Nanobody variants against a Pseudovibrio nucleotidyltransferase family protein

A phenylalanine on a helix, with glutamates and leucines nearby, marks the site considered here on a nucleotidyltransferase family protein from Pseudovibrio. The binder is a nanobody of 117 residues. All the structures and binding outcomes that follow are computed, and none is measured.

Target sequence: MKRATEEQLVEFLRELVVANPVLTELLATAERLELPDAWIVSGAIYQNVWNALLGYPQGYGIKDYDLIYFDGSDLSWEAEDAVIRRVEAATQAMNIPVEVRNQARVHLWFPERFGTCYPRLSSATQSLEFYASKTHAVAVARTPETGQIKVHAPFGLRAVFEMELVPNYRIDNKATHLEKSARLKRLWPPVKIVDW

Starting nanobody: QWQLVESGGGLVQAGGSLRLSCTASGFTVRDNIMGWYRQTAGNEREWVAFISRSGVTIYADSVKGRFTISRDNAKNTVYLQMNSLKPEDTAVYYCAAIRRYTGEYSWGQGTPVTVSS

Here is the predicted structure of the unmutated complex.
């Protein structure tokens, strides 16, 4: 009984998601809108865990709810904008900022915005491998057939539950890591910053 | 309406043991995530242990191998068995429930534990 296994951490994350009405409603909305390969990712997931670990109120410190999907059928910005507006309309009563991105088209705009290439993805969750922080690379979705919460975390959940902010050393992300670390440390002081 | 009442705190010598109890009323412990937190003077409250609805348990690193969370659904009670106590375990211990579907916390009043050298 010394250390929770990855399977136990996944189960506990599922229960924390079920206990969060904002996350469950957003997942239900993505299913109702029939967004293909849709997941809630990053801050809304691991910060929800940190709030529970510290006994902080639901939603404390969570600025954005990141919803990703994968639709390769129309890569135009107009098609993505239409999805963004559908999600905005469907989530208006929730009073939260939802950021929506089609992972099938990131490679089309990422170089202009950030000055480096980005690979053409084959799924929404493949994007998590390229996140600036290993700790941020967590995703949840609802399985329509069962209603169960699926979890995808390519670097595992241990850093999340140990409140460690671990950079993804395979990409050039030092400036991003330093900036995000400062904000996260202010809002969740027990967070341990792993140096670059 | 939801109430949690802790008991079993007190003074104990280092190396000793205590068992904290937390009895719930107004809801069932089986249906919710239950946990123990502790708070020392001048510090933020920190989690100690959680037990999920399915019975999965997780522990803070500082208490792993020494503390055990459990529940008795028939008595609607959650326990924290604390073994090999250290002076740094001195704190007020709080029982908490995270309500399923709403995420609201229900807190007990706390039970003080003092571990003397």

Residues are numbered sequentially along each chain, not by an antibody scheme. In the starting model, the binder's CDR1 and CDR2 loops meet the helix bearing that phenylalanine, target Phe12. CDR3 reaches target Val18 and Ala19 and, together with framework residues, the target stretch from Asn51 to Tyr56. Each round makes one replacement in the binder and compares the result with the baseline, the best design so far.

What happens when Thr102Tyr puts an aromatic ring into CDR3? The replacement is predicted to be neutral, and the baseline stays. The threonine only grazes target Ala19, Pro21 and Gln58, and the tyrosine only grazes Pro21, so the larger side chain seems to find little to hold.

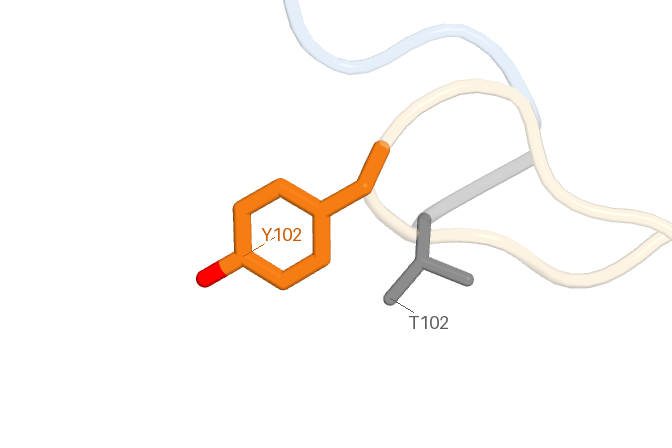
Thr102Tyr, with the old binder laid onto the new pose, the old side chain gray and the new one orange; target residues, blue in close-ups, are too distant to be drawn here. Dashes in these pictures mark polar contacts in a single prediction; the text follows the consensus of the predictions, so the two can differ.

How does Ile98Trp, earlier in the same loop, fare? It is predicted to be deleterious and is set aside. The isoleucine lightly brushes target Leu16, Ala19 and Ala52, whereas the tryptophan packs against Leu16 and Ala52. Binder Thr68 also loses contact with target Met1, though that happens in the neutral first round too. The bulky ring may be hard to accommodate, but the contacts alone do not explain the result.

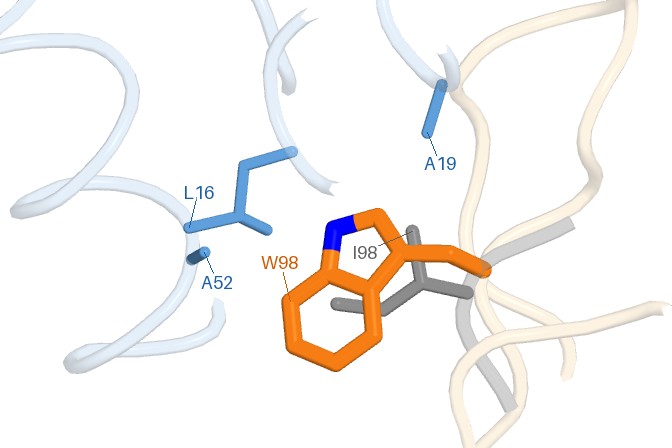
Ile98Trp beside target Leu16, Ala19 and Ala52.

What does Ile33Arg do in CDR1? The predicted effect is strongly deleterious, so isoleucine stays. It lies against target Phe12, Glu15 and Leu16, and with arginine the complex can no longer be modelled reliably. A long, charged side chain probably suits this largely nonpolar patch poorly, even with a glutamate close by.

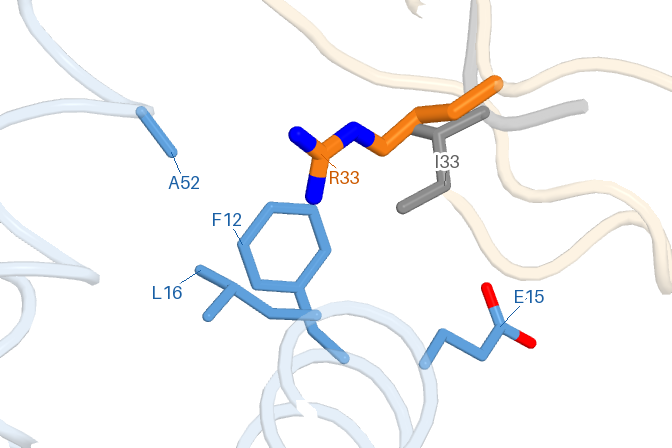
Ile33Arg with target Phe12, Glu15, Leu16 and Ala52.

And what of an arginine in CDR3, through Tyr105Arg? This is predicted to be beneficial, and the variant becomes the baseline. The tyrosine hydrogen-bonds to the backbone of target Asn51 and Tyr56 and rests on Gly55. Arginine keeps those bonds without the Gly55 contact, while binder Ser54 gains a hydrogen bond to target Glu15. Arginine's flexible, positively charged side chain is a good donor to backbone carbonyls, which may account for its advantage.

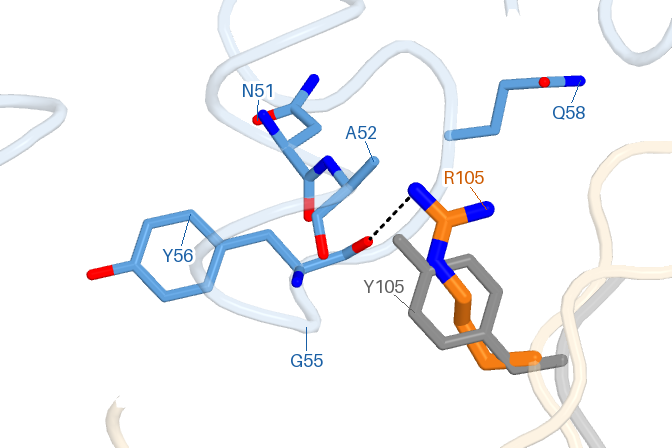
Tyr105Arg with target Asn51, Ala52, Gly55, Tyr56 and Gln58.

How does the design respond to Tyr101Leu, also in CDR3? The prediction is neutral, and the Arg105 baseline stands. The tyrosine leans on target Val18, while the leucine merely skims Ala19 and Pro21. The Val18 contact therefore appears to contribute little.

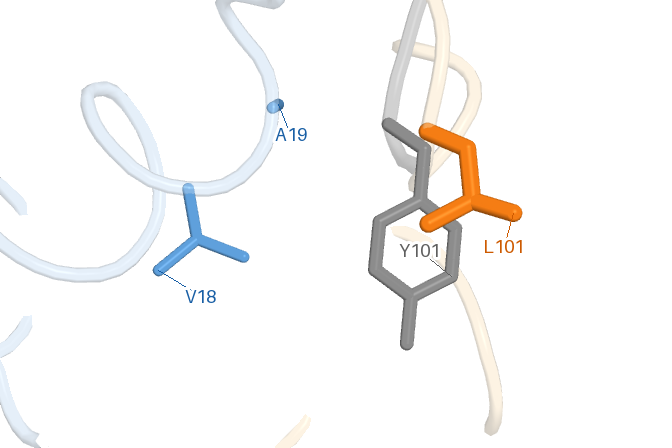
Tyr101Leu near target Val18 and Ala19.

What follows from Ile58Ser in CDR2? It is predicted to be strongly deleterious and is dropped. The isoleucine packs against target Ala4, Phe12 and Phe161, but the small, polar serine hardly reaches the rings. Binder Ser54 also loses hydrogen bonds to target Glu11 and Glu15. The likely cost is the loss of nonpolar packing against the phenylalanines, which new contacts elsewhere do not offset.

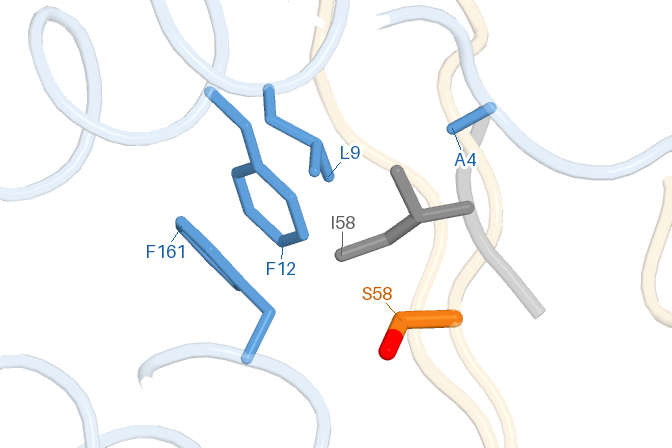
Ile58Ser with target Ala4, Leu9, Phe12 and Phe161.

What is the effect of a negative charge in CDR2, from Val56Asp? This round is predicted to be neutral, leaving the baseline as it is. Valine touches target Gln8 and Glu11, and aspartate touches Gln8 and Phe12. Binder Ser54 loses its bond to target Glu11, while binder Phe50 and Ile98 gain packing against target Ala52. These and other shifts seem to balance out.

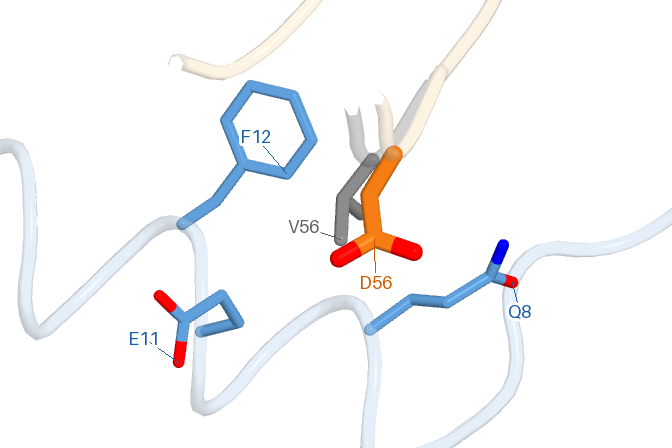
Val56Asp beside target Gln8, Glu11 and Phe12.

How about Val56Ile at the same position? It too is predicted to be neutral, and valine is retained. Isoleucine keeps the contacts with target Gln8 and Glu11 and extends to Phe12. Since a charged residue and a larger nonpolar one both match valine, the chemistry of this position appears only loosely constrained.

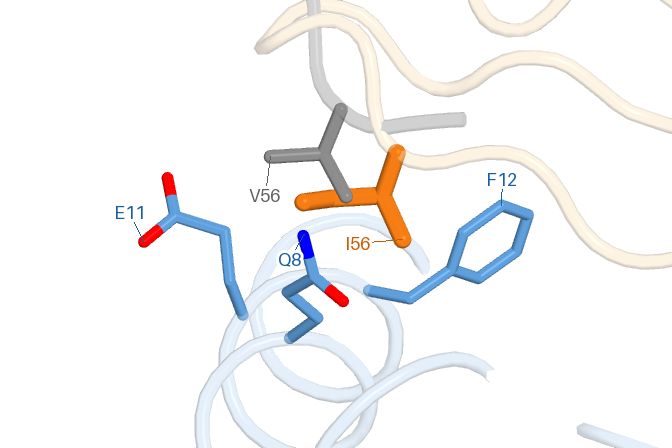
Val56Ile beside target Gln8, Glu11 and Phe12.

Back in CDR3, what comes of Tyr101Ile? A neutral outcome is predicted, so the baseline is unchanged. The isoleucine gives up the tyrosine's contact with target Val18 and only brushes Pro21. As with leucine, the aromatic ring seems dispensable.

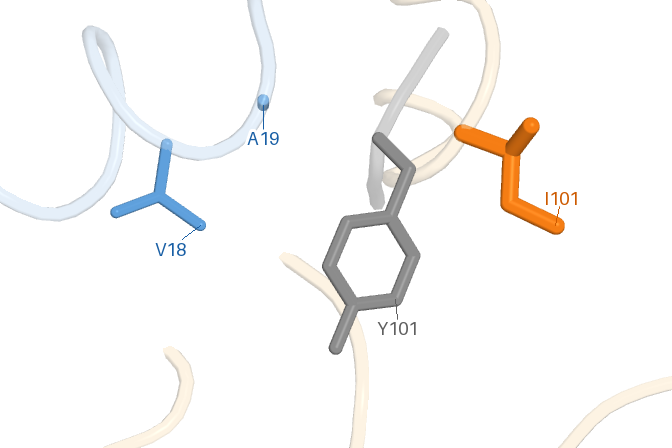
Tyr101Ile near target Val18 and Ala19.

What does Ser52Lys bring to CDR2? The replacement is predicted to be strongly deleterious and is not kept. The serine sits against target Phe12 and Glu15 and hydrogen-bonds to the glutamate. Lysine could in principle pair with that acid, but the variant has no dependable modelled placement on the target. Lack of room beside the helix is a plausible cause.

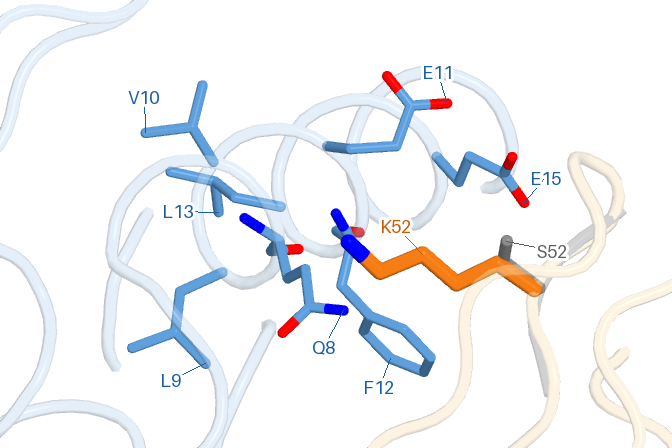
Ser52Lys, with the variant laid onto the earlier design's pose, among target residues including Glu11, Phe12 and Glu15.

How does a ring fare there, in Ser52His? The prediction is deleterious, and serine stays. Histidine packs against target Glu11, Phe12 and Glu15 but lacks the serine's hydrogen bond. Binder Arg53 loses its backbone bond to target Glu15, and binder Ser54 its bond to target Glu11. A new salt bridge from binder Arg100 to target Glu15 does not compensate, which suggests that the ring disturbs the close fit of CDR2.

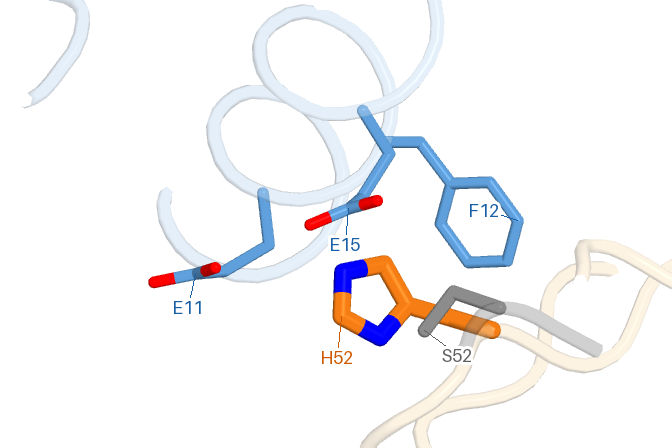
Ser52His with target Glu11, Phe12 and Glu15.

What happens to CDR3 with Ile98Pro? This is predicted to be strongly deleterious, and the baseline holds. The isoleucine's light contacts with target Leu16, Ala19 and Ala52 give way to no lasting contact, and binder Ser52 and Arg53 lose packing against target Glu15, although Arg53 gains a salt bridge to it. Proline restricts the backbone and removes an amide hydrogen, so the penalty may come mainly from a change in loop shape.

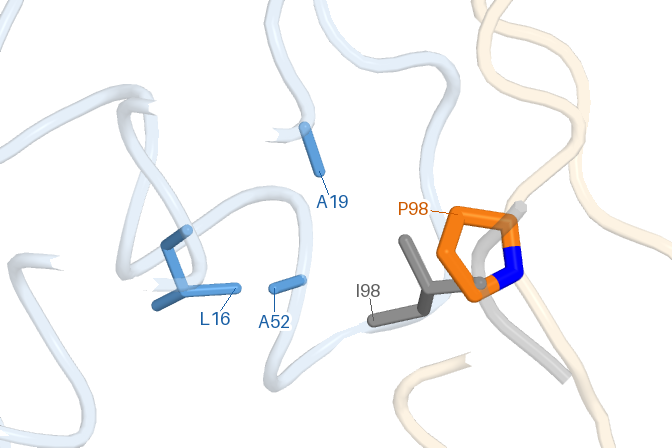
Ile98Pro beside target Leu16, Ala19 and Ala52.

Where does Ser52Arg, in CDR2, rank? It is predicted to be strongly deleterious and is discarded. In place of the serine's close fit against target Phe12 and Glu15, there is no trustworthy model of the complex. Lysine, histidine and arginine are all much larger than serine and all fare worse, which points to a limit on size.

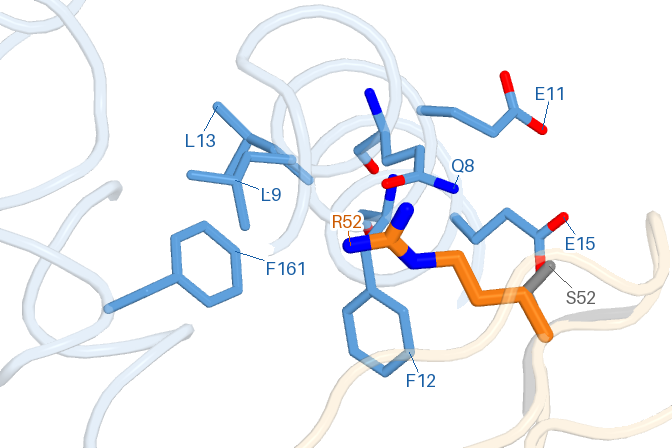
Ser52Arg, with the variant laid onto the earlier design's pose, among target residues including Phe12, Glu15 and Phe161.

What does reversing a CDR3 charge with Arg99Asp do? The reversal is predicted to be beneficial and joins Arg105 in the baseline. Both side chains only graze target Ala19, so the differences lie elsewhere. Binder Asp61 and Lys64 gain salt bridges to target Lys192 and Glu162 respectively, and binder Tyr37 gains packing against target Leu54, while binder Ser54 loses its bond to target Glu11. The effect looks indirect, perhaps a small change in how the nanobody sits.

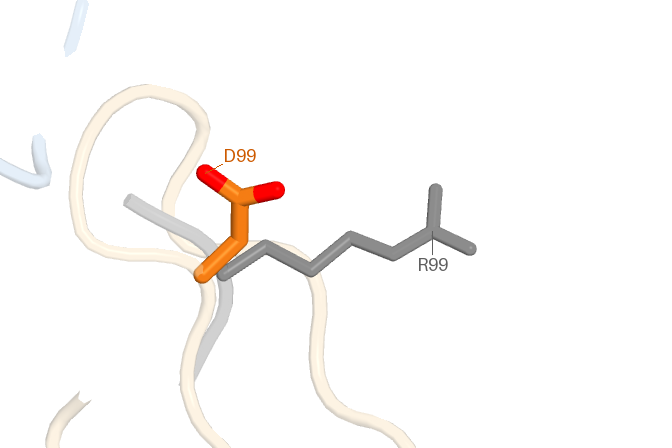
Arg99Asp, with no target residue near enough to be drawn.

How does Arg53His play out in CDR2? Its predicted effect is neutral, and arginine remains. Either residue packs against target Glu15 and hydrogen-bonds to it through the binder backbone, and the variant adds a bond from binder Ser52 to that glutamate. A backbone bond needs no particular side chain, which may explain the tolerance.

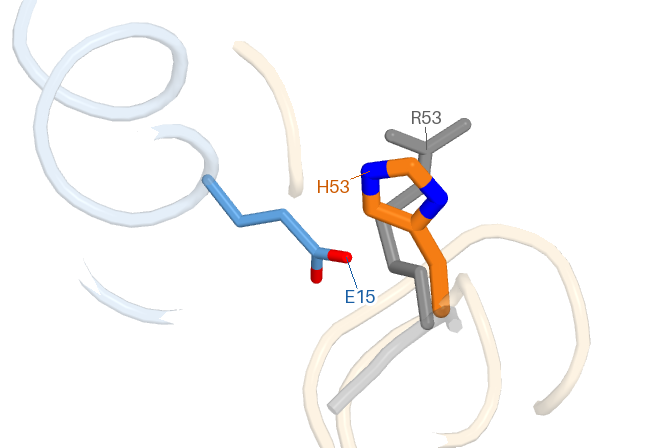
Arg53His beside target Glu15.

What about Thr57Leu, further along CDR2? It is predicted to be beneficial and is carried forward with Asp99 and Arg105. Threonine and leucine alike make only glancing contact with target Ala4. Elsewhere, binder Tyr37 gains hydrogen bonds to the backbone of target Leu53 and Gly55, binder Ser52 bonds to target Glu15, and binder Asp61 is no longer close to the like charge of target Glu162. These shifts may underlie the gain, though how leucine would cause them is unclear.

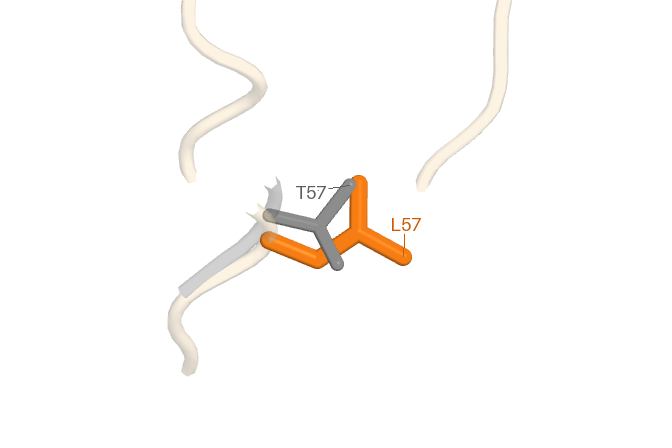
Thr57Leu, with no target residue close enough to appear.

How does Tyr101Leu behave on this newer baseline? Once again it is predicted to be neutral and is not adopted. The tyrosine's packing against target Val18 becomes faint contact with Val18, Ala19, Asn20 and Pro21. The position thus seems permissive in both backgrounds.

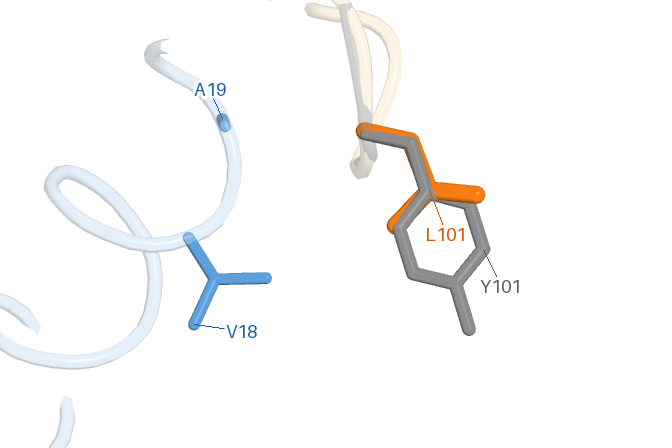
Tyr101Leu with target Val18 and Ala19.

What results from Arg105Ser in CDR3? The replacement is predicted to be deleterious, so arginine is kept. In this baseline it hydrogen-bonds to the backbone of target Asn51 and Ala52 and lies against Ala52 and Gly55, whereas serine holds no stable contact. The bond from binder Tyr37 to target Gly55 and the salt bridge from binder Asp61 to target Lys192 also disappear. Serine is probably too short to reach a backbone that both tyrosine and arginine can bond to.

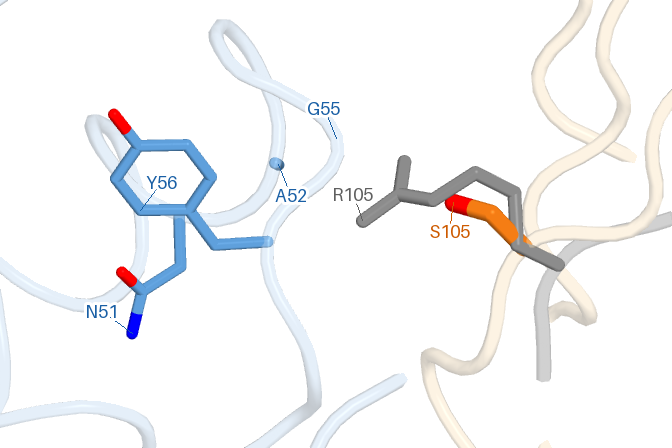
Arg105Ser with target Asn51, Ala52, Gly55 and Tyr56.

The best design overall carries Thr57Leu+Arg99Asp+Tyr105Arg. Together these replacements are predicted to be strongly beneficial relative to the start, and the interface is modelled with confidence.

Final nanobody: QWQLVESGGGLVQAGGSLRLSCTASGFTVRDNIMGWYRQTAGNEREWVAFISRSGVLIYADSVKGRFTISRDNAKNTVYLQMNSLKPEDTAVYYCAAIDRYTGERSWGQGTPVTVSS

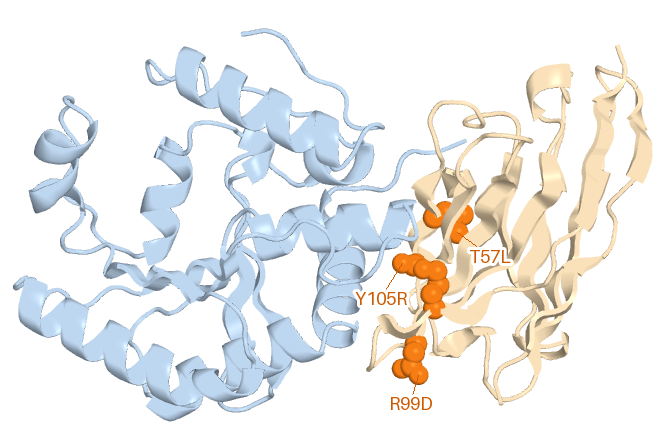
The whole final complex, with the target pale blue, the binder pale orange and the side chains that differ from the start as orange spheres.

So what does this target want from a binder? The predictions favor nonpolar cover around target Phe12, with binder Ile33 also reaching target Leu16 and binder Ile58 reaching target Phe161. Binder Phe50 shares in that cover, though no round varies it. At binder position 52 they favor a small residue such as serine, which fits against the helix and hydrogen-bonds to target Glu15 alongside binder Ser54.

Along the target backbone from Asn51 to Tyr56, the predictions favor a long hydrogen-bond donor at binder position 105, where arginine outranks both tyrosine and serine. Binder Tyr37 bonds to the same stretch. Leu57 and Asp99 are also preferred in the binder, apparently for indirect reasons, while its positions 53, 56, 101 and 102 accept the replacements tried without gain.

The binder changes to avoid, by these predictions, are a large side chain at 52, arginine at 33, serine at 58 or 105, and tryptophan or proline at 98. A nearby glutamate on the target is not reason enough to add a positive charge, and extra contact from a larger side chain does not by itself improve predicted binding.